# Designing a minibinder against a DUF3795 protein

The target is a DUF3795 domain-containing protein from Dehalococcoides.

Target sequence: MANEGSRFQKEYPCIALCGLECYACPRYHTSGSSRCPGCAGKDFAEKHPSCGIISCAFKHGKPESCGLCPEIDTCSRISRLKAVTKDLPGYPSYQTRINNLSKIKENGFEAFLDTCLRKESLLKTLLGKYNDGRKKAFYCRAVQLLPLTDLENLLDENSKKRYKSVEDAALAVSNSLKELANKLGIEVC

Starting binder sequence: MTKTEFVKKVAKELGIKGFKADNIWGLRKFQFIVAGNAELVDNDTVAEKIIEAAEEVIKIIKAQ

The predicted pose of the binder on its target:
């Protein structure tokens, strides 16, 4: 059997081959040995069940994303993702994957990567400055699903405010994110 | 209690299904499901402890 995923390392594991947003996964932001490195990251097979898409990529030129694959429009592996209607508890939403691959196909990987790295930076700020120890999963989900510009504006506004405690800051910022989600009709919970 | 019985009891208490407790592939899937559900606990520290405990159980089972 080929050693499909164990030696294949992507440059940017924060964005999965299939379009999943690993930068928004709670396990990606775990500080201990249980941390997930992201799709095709170092030691990925120790943290995640095997994935046929990683195996396919290893055998087919090791593209950074399936959105860059010349065969994406006829790919049965990717078309089967369209039938996945339910998210797994505690992991990023699966509902964005196909749209993400379309963005990568249309506008290139670097444009999508820029958006994801900026969202990851905002998420690190949320987890570092605005987390009372109870909001990790919520912040991960909010950053994934809410638009980058709205998130940037929200955090810029909050950077100008002073809070007496991290608990007060977490309450205010998480409520602002919930209000933004409601205004946009986006279900973050 | 056997290791398999222990894993099945934990899975029952957490409502986790869709894995086999008697082989490494099933245990890896169990760990993956536990980690996801633990991340939904409204306490980041408790969630990490649950995930670490699940990994330790798998290490102990593999060492035998």
């Amino acid at each position: 059997m080929a050693n499909e995923g164990s030696r294949f390392q992507k440059e940017y594991p924060c964005i999965a081959l299939c379009g999943l947003e690993c930068y928004a996964c709670p396990r990606y932001h775990t500080s201990g040995s249980s941390r997930c490195p992201g799709c095709a990251g170092k030691d990925f097979a120790e943290k995640h069940p095997s994935c046929g898409i990683i195996s396919c990529a290893f055998k087919h030129g090791k593209p950074e994303s399936c959105g860059l694959c010349p065969e994406i429009d006829t790919c049965s592996r990717i078309s089967r993702l369209k039938a996945v209607t339910k998210d797994l508890p505690g992991y990023p939403s699966y509902q964005t994957r196909i749209n993400n691959l379309s963005k990568i196909k249309e506008n290139g990987f670097e444009a999508f990567l820029d958006t994801c790295l900026r969202k990851e930076s905002l998420l690190k700020t949320l987890l570092g400055k605005y987390n009372d120890g109870r909001k990790k999963a919520f912040y991960c989900r909010a950053v994934q699903l809410l638009p980058l510009t709205d998130l940037e504006n929200l955090l810029d506004e909050n950077s100008k405010k002073r809070y007496k405690s991290v608990e007060d800051a977490a309450l205010a910022v998480s409520n602002s994110l919930k209000e933004l989600a409601n205004k946009l009709g986006i279900e973050v919970c | 209690m056997t290791k398999t019985e222990f894993v099945k009891k934990v899975a029952k208490e957490l409502g986790i299904k869709g894995f086999k407790a008697d082989n490494i592939w099933g245990l890896r899937k169990f760990q993956f499901i536990v980690a996801g559900n633990a991340e939904l606990v409204d306490n980041d520290t408790v969630a990490e402890k649950i995930i670490e405990a699940a990994e330790e159980v798998i290490k102990i089972i593999k060492a035998q």

All structures and binding effects described here are predicted by computation; none is measured.

## Binder position 44 and the second helix

The first variant changes binder glycine 36 to valine and aspartate 44 to leucine. It is predicted to bind far more weakly than the parent sequence, meaning the best design so far, and is set aside. In the parent, Gly36 grazes target Pro89, Gly90 and Tyr91, while Asp44, in the third helix, hydrogen-bonds to target Asn131 and, backbone to backbone, to Gly133. The variant cannot be placed reliably on the target, perhaps through crowding at 36 or lost polarity at 44.

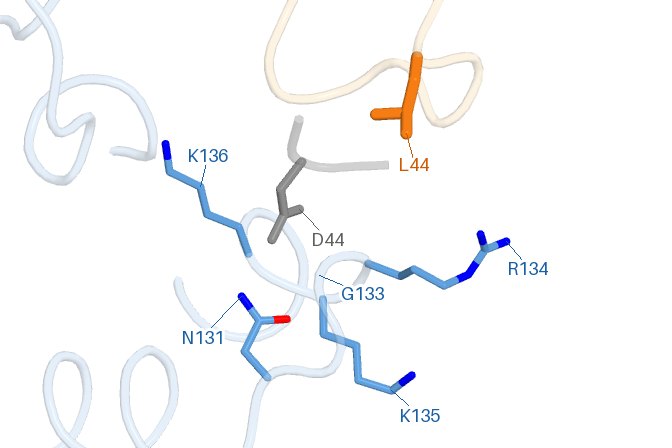
Binder aspartate 44 (gray) to leucine (orange), overlaid on the parent's pose, with target Asn131 and Gly133 through Lys136 in blue. These views use one predicted model apiece and draw its polar contacts as dashes; the discussion ignores those that don't recur across predictions.

Combining aspartate 44 to leucine with glutamate 48 to aspartate sharply decreases predicted affinity. Binder Glu48 originally rests against target Thr30, but no dependable complex emerges after the mutations. Leucine cannot form side-chain hydrogen bonds, which makes it a plausible cause, although neither mutation is tested alone.

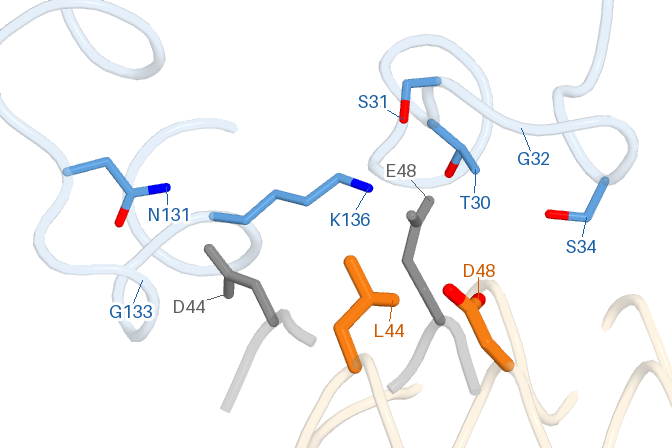
Binder aspartate 44 to leucine and glutamate 48 to aspartate, overlaid on the parent's pose near target Thr30, Ser31, Asn131 and Lys136.

With glycine 36 to arginine and asparagine 43 to valine, the modelled interaction gets much weaker. Both binder positions make only glancing contact in the parent, Gly36 with the target loop around Gly90 and Asn43 with target Gly133. The variant's placement is uncertain. Glycine may sit where a long side chain has no room, or valine may distort the binder's loop.

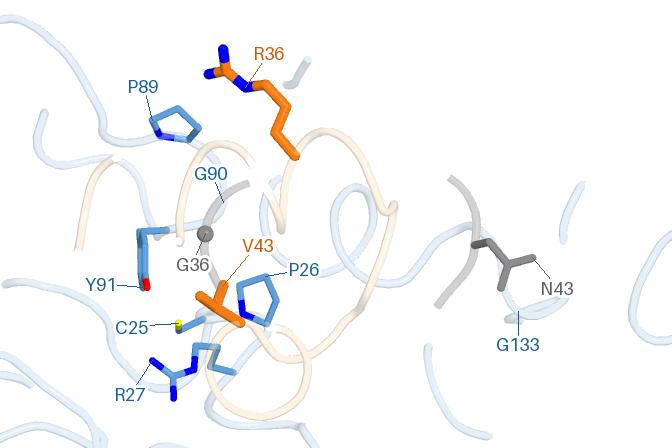
Binder glycine 36 to arginine and asparagine 43 to valine, superimposed on the parent's pose beside target Pro26, Gly90, Tyr91 and Gly133.

Changing phenylalanine 32 to leucine and aspartate 44 to glutamine is predicted to impair binding severely. Phe32, in the binder's second helix, nestles against target His48, Pro49, Leu88 and Tyr91. The mutations remove its aromatic ring along with a negative charge beside target Arg134 and Lys136, and either loss could explain why no clear binding arrangement remains.

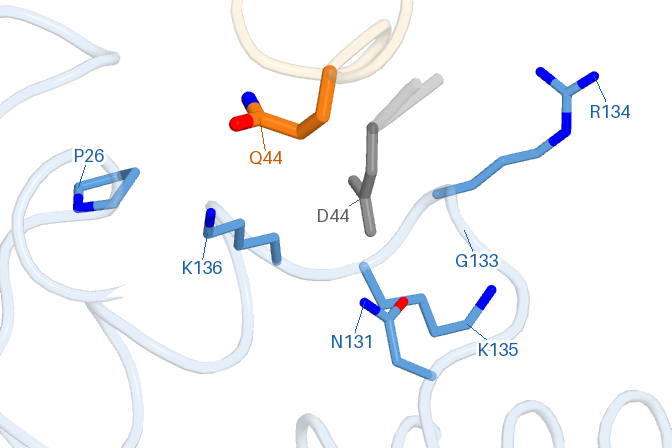
Binder aspartate 44 to glutamine, with target Pro26, Asn131 and Gly133 through Lys136.

On its own, phenylalanine 32 to valine is predicted to diminish binding. The binder loses its well-defined position against target His48 and Tyr91. Valine is still hydrophobic, so this patch probably also needs the reach or flat face of the ring.

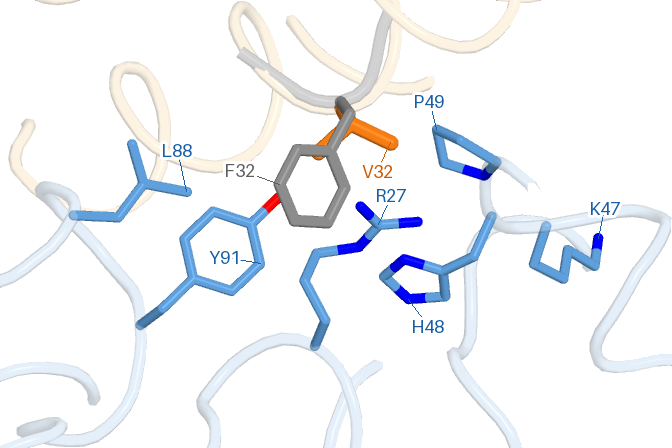
Binder phenylalanine 32 to valine, among target His48, Pro49, Leu88 and Tyr91.

A variant carrying alanine 35 to glycine and aspartate 44 to lysine is expected to be a far weaker binder. It gives no trustworthy complex. Glycine removes the methyl group that binder Ala35 lays against target Arg27 and tends to loosen helices, while lysine brings a positive charge toward target Arg134 and Lys136. Either could be costly, and the starting design remains the parent sequence.

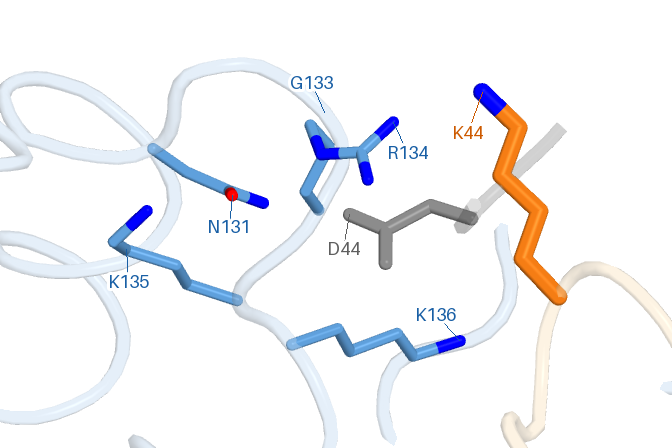
Binder aspartate 44 to lysine, overlaid on the parent's pose beside target Asn131, Arg134, Lys135 and Lys136.

Mutating aspartate 44 to glutamate is predicted to improve binding. Binder Glu44 keeps the hydrogen bonds to target Asn131 and Gly133 and still lies against Gly133, Arg134 and Lys136. It also gains hydrogen bonds to the target backbone at Arg134, Lys135 and Lys136. The extra methylene group appears to carry the carboxylate within reach of a run of backbone NH groups, a classic way for a protein to cradle a negative charge. This variant becomes the parent sequence.

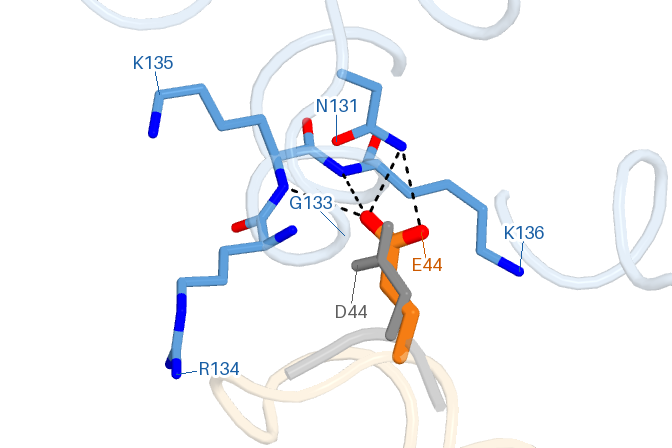
Binder aspartate 44 to glutamate, with target Asn131 and Gly133 through Lys136.

## The binder's loop and its flanking helices

Predicted affinity decreases with asparagine 37 to threonine, so the parent keeps Asn37. Both residues merely brush target Pro89 from the binder's loop, and the contacts do not explain the difference.

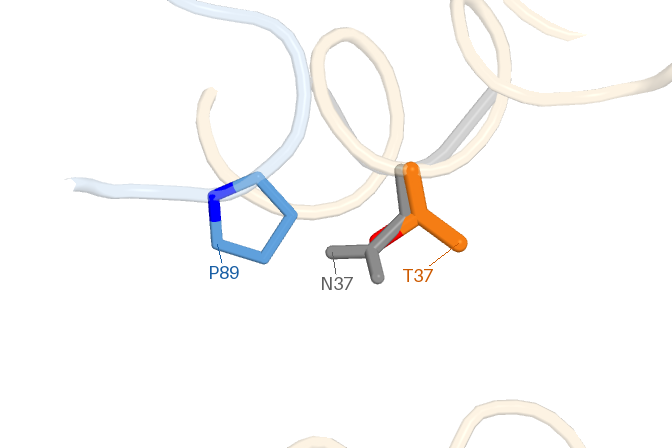
Binder asparagine 37 to threonine, next to target Pro89.

Further along the loop, glutamate 39 to alanine makes the modelled interaction much weaker. In the parent, binder Glu39 lies against target Pro26 and Arg27, hydrogen-bonds to Thr30 and forms a salt bridge with Lys136. Alanine can supply neither polar interaction, and the variant has no settled position, suggesting that glutamate helps anchor this arrangement.

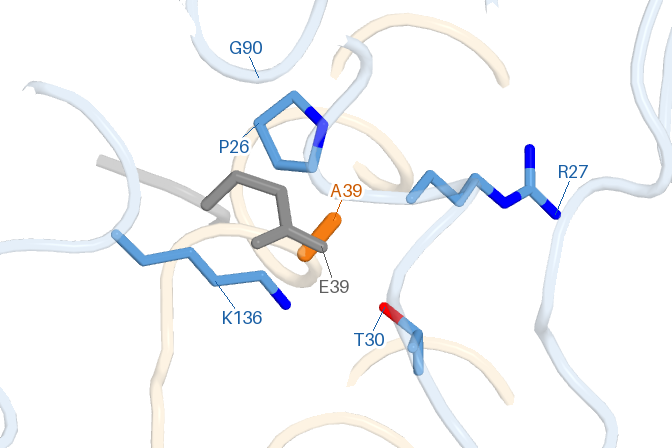
Binder glutamate 39 to alanine, with target Pro26, Arg27, Thr30 and Lys136.

Together, arginine 28 to asparagine and glutamate 55 to serine are predicted to diminish binding greatly. Binder Arg28 hydrogen-bonds to the backbone of target Ala45 and Glu46, while binder Glu55 hydrogen-bonds to target Ser34 and pairs with the charge of Lys47. The shorter, neutral replacements yield no reliable complex. They may fall short of those partners, but their effects cannot be separated.

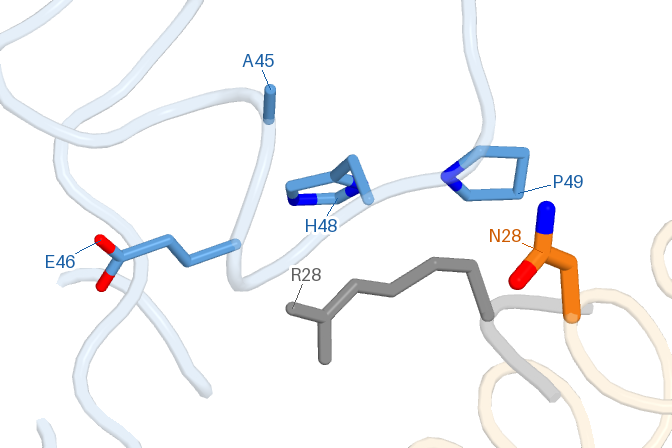
Binder arginine 28 to asparagine, with target Ala45, Glu46, His48 and Pro49.

The next variant changes phenylalanine 32 to tryptophan and glutamate 44 to serine, and predicted affinity decreases steeply. How it would sit on the target is unclear. Tryptophan may be too bulky for the patch around target His48 and Tyr91, but serine, which lacks the length and charge that binder Glu44 offers the target backbone, could account for the result by itself.

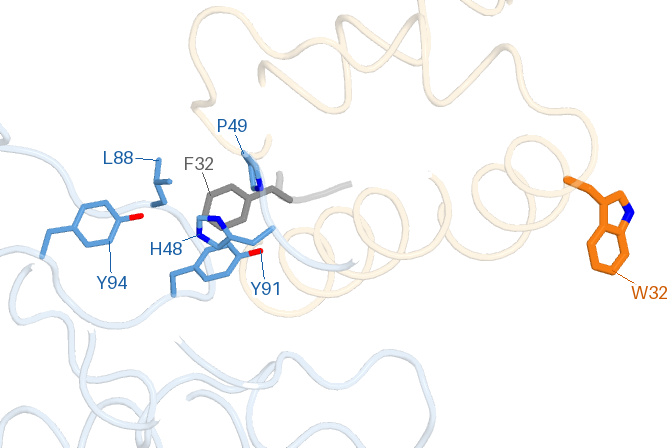
Binder phenylalanine 32 to tryptophan, superimposed on the parent's pose among target His48, Pro49, Leu88 and Tyr91.

Changing glutamate 39 to tyrosine is predicted to impair binding severely. Tyrosine cannot reproduce the salt bridge to target Lys136, and no convincing arrangement replaces the parent's. Since a small and a large neutral residue fare similarly at binder position 39, glutamate's charge or shape probably matters in this parent.

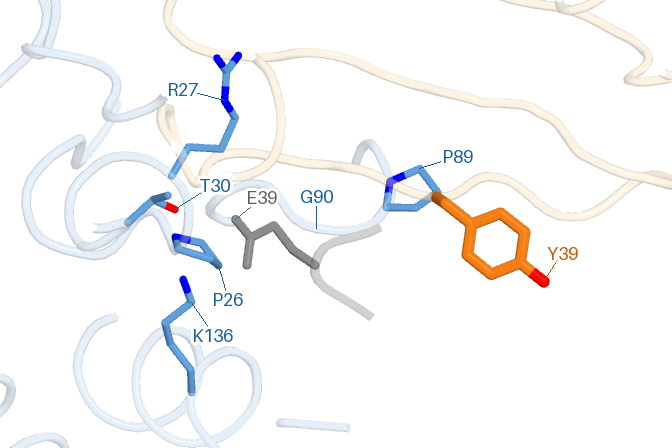
Binder glutamate 39 to tyrosine, overlaid on the parent's pose near target Pro26, Arg27, Thr30 and Lys136.

With phenylalanine 32 to serine, the design is expected to be a much weaker binder. A small polar side chain cannot cover target His48, Pro49, Leu88 and Tyr91 as the ring does, and the complex becomes poorly defined. Like valine, serine points to a need for substantial nonpolar surface here. The parent sequence still differs from the start only by Glu44.

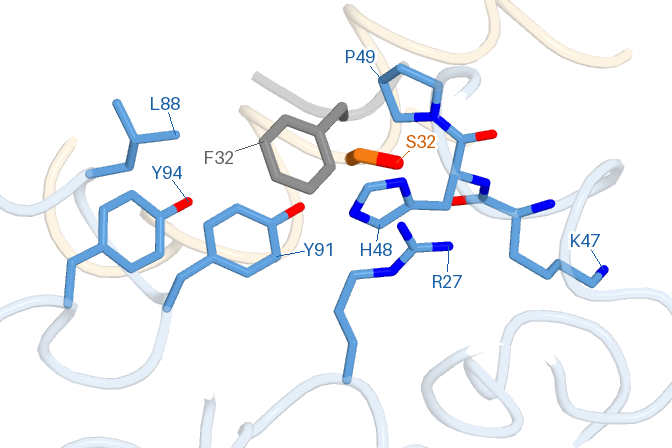
Binder phenylalanine 32 to serine, overlaid on the parent's pose among target His48, Pro49, Leu88 and Tyr91.

## Along the target's loops

Pairing tryptophan 25 to arginine with glutamate 55 to aspartate is predicted to boost binding greatly. Where binder Trp25 leans on target Ser50, Arg25 hydrogen-bonds to that residue's backbone and rests against target Pro49. Binder Asp55 keeps the hydrogen bond to target Ser34 and now packs against it, but gives up the salt bridge to Lys47.

The whole binder also shifts. Its Gln31 gains a hydrogen bond to target Arg27, and its Phe32 leaves target Pro49 and Leu88. Binder Arg28 moves its packing from target Glu46 to Lys47 and approaches the like charge of target Arg27. The benefit may come from this overall reseating, and neither mutation can take sole credit. Both enter the parent sequence.

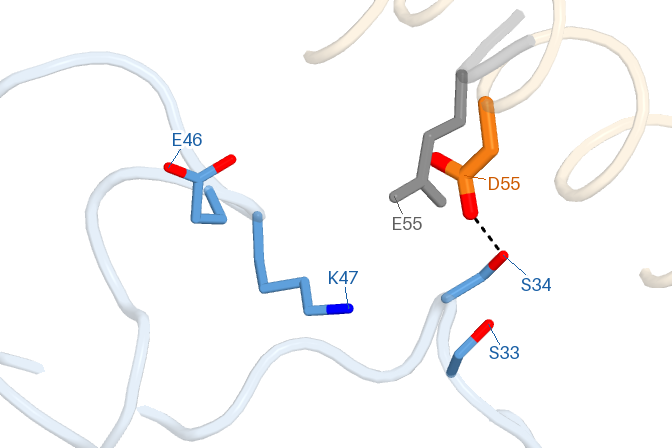
Binder glutamate 55 to aspartate, with target Ser33, Ser34, Glu46 and Lys47.

After lysine 29 to alanine and glycine 36 to tyrosine, the modelled interaction gets far weaker. In the parent, binder Lys29 only skims target Tyr91, and binder Gly36 lightly contacts target Pro26, Gly90 and Ala137. The variant cannot be positioned with confidence. Crowding would fit valine, arginine and tyrosine at position 36 alike, although each comes with a second mutation.

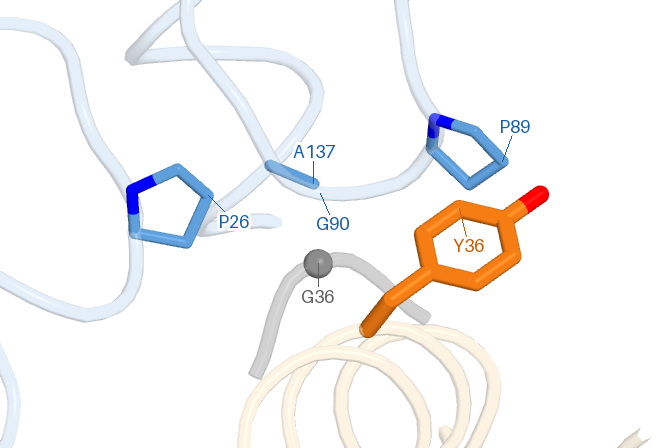
Binder glycine 36 to tyrosine, superimposed on the parent's pose beside target Pro26, Pro89, Gly90 and Ala137.

Mutating aspartate 42 to glycine leaves predicted affinity essentially unchanged. The salt bridge to target Arg134 disappears, but the hydrogen bond from the binder's backbone to that residue persists. The charge pair seems to add little, as is common when water competes for both partners. The parent sequence retains Asp42.

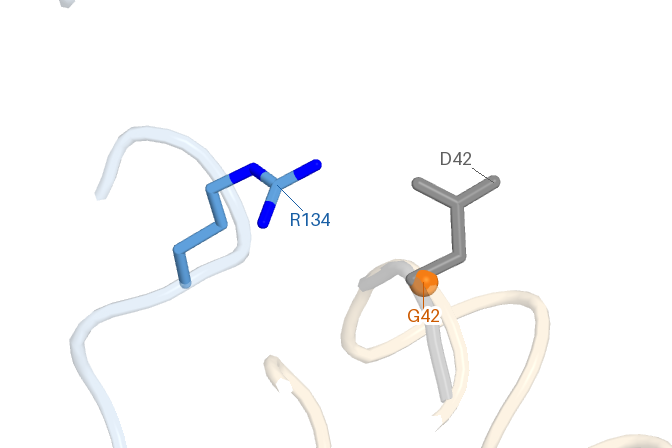
Binder aspartate 42 to glycine, beside target Arg134.

A variant with arginine 25 to isoleucine and glutamate 39 to tryptophan is expected to be a far weaker binder, and is not kept. Binder Ile25 makes no lasting target contact, forfeiting those with Pro49 and Ser50. Binder Glu39 only grazes target Arg134 in this parent, whereas Trp39 spreads over target Pro26, Thr30, Gly90 and Lys136. The binder shifts, and its Gln31 loses hold of target Arg27. The new packing apparently fails to offset these losses, which either mutation could drive.

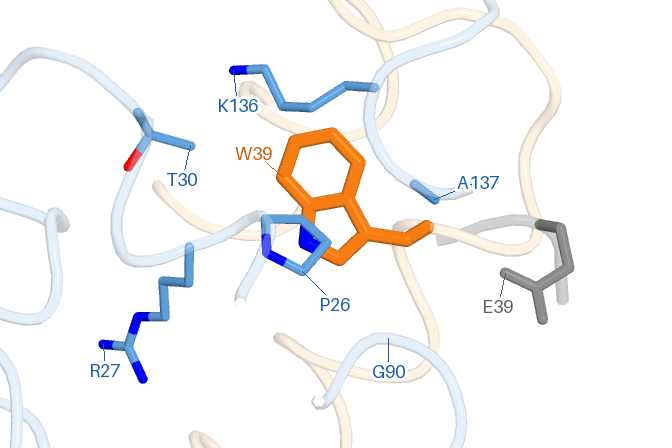
Binder glutamate 39 to tryptophan, with the parent overlaid on the variant's pose near target Pro26, Thr30, Gly90 and Lys136.

With glutamate 13 to glutamine and glutamate 48 to aspartate, predicted affinity increases, and both mutations are kept. Binder position 13, in the first helix, has no persistent target contact before or after. Binder Asp48 preserves the packing against target Thr30 and the hydrogen bonds to Ser31, but loses the salt bridge to Lys136. Binder Ile51 now meets target Arg27 and Thr30, while binder Arg25 loses its contacts and Asp55 stops packing against target Ser34.

The shorter acid may let the third helix settle closer, though a contribution from Gln13 cannot be excluded. The result also suggests that Leu44 is the liability in its earlier pairing with Asp48, albeit in a different parent.

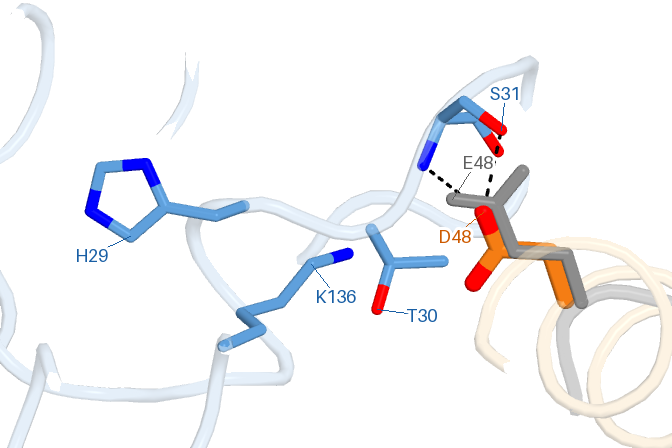
Binder glutamate 48 to aspartate, with target His29, Thr30, Ser31 and Lys136.

## The whole interface

This last variant is the best overall and is predicted to bind far more strongly than the start, in a confidently modelled complex. It carries Gln13, Arg25, Glu44, Asp48 and Asp55.

Final binder sequence: MTKTEFVKKVAKQLGIKGFKADNIRGLRKFQFIVAGNAELVDNETVADKIIEAADEVIKIIKAQ

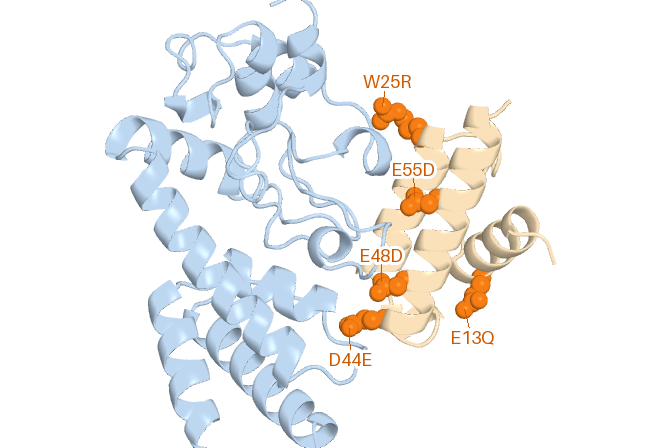
The final complex, with the target pale blue, the binder pale orange and the side chains that differ from the start as orange spheres.

The predictions most clearly favor glutamate at binder position 44 and phenylalanine at 32. Glu44 reaches the target backbone from Arg134 to Lys136 and outperforms aspartate. Every neutral or positive replacement there fares much worse, though always alongside another mutation. Phe32 ends up against target Cys25, Arg27, His48 and Tyr91, and neither valine nor serine substitutes for it in earlier parents.

Along the binder's third helix, the favored design offers short acids at 48 and 55 to target Ser31 and Ser34, with nonpolar Ile51 between them. On the second helix, polar Gln31 and small Ala35 meet target Arg27, and the long Arg28 reaches the backbone of target Glu46. Arginine is favored at binder position 25 as part of a pair, although its contacts do not persist. These preferences rest on modelled contacts and paired mutations, so they are less certain.

The predictions argue against shrinking binder Phe32, removing the acid at 44 or placing threonine at 37, and more tentatively against enlarging Gly36. They also favor keeping Glu39, even though it finally just rests against target Arg134. Salt bridges alone are a poor guide: the one from binder position 42 appears dispensable, and those from 48 and 55 vanish in variants whose predicted affinity rises. This target appears to prefer an aromatic anchor, supported by acids of just the length needed to hydrogen-bond with its loops.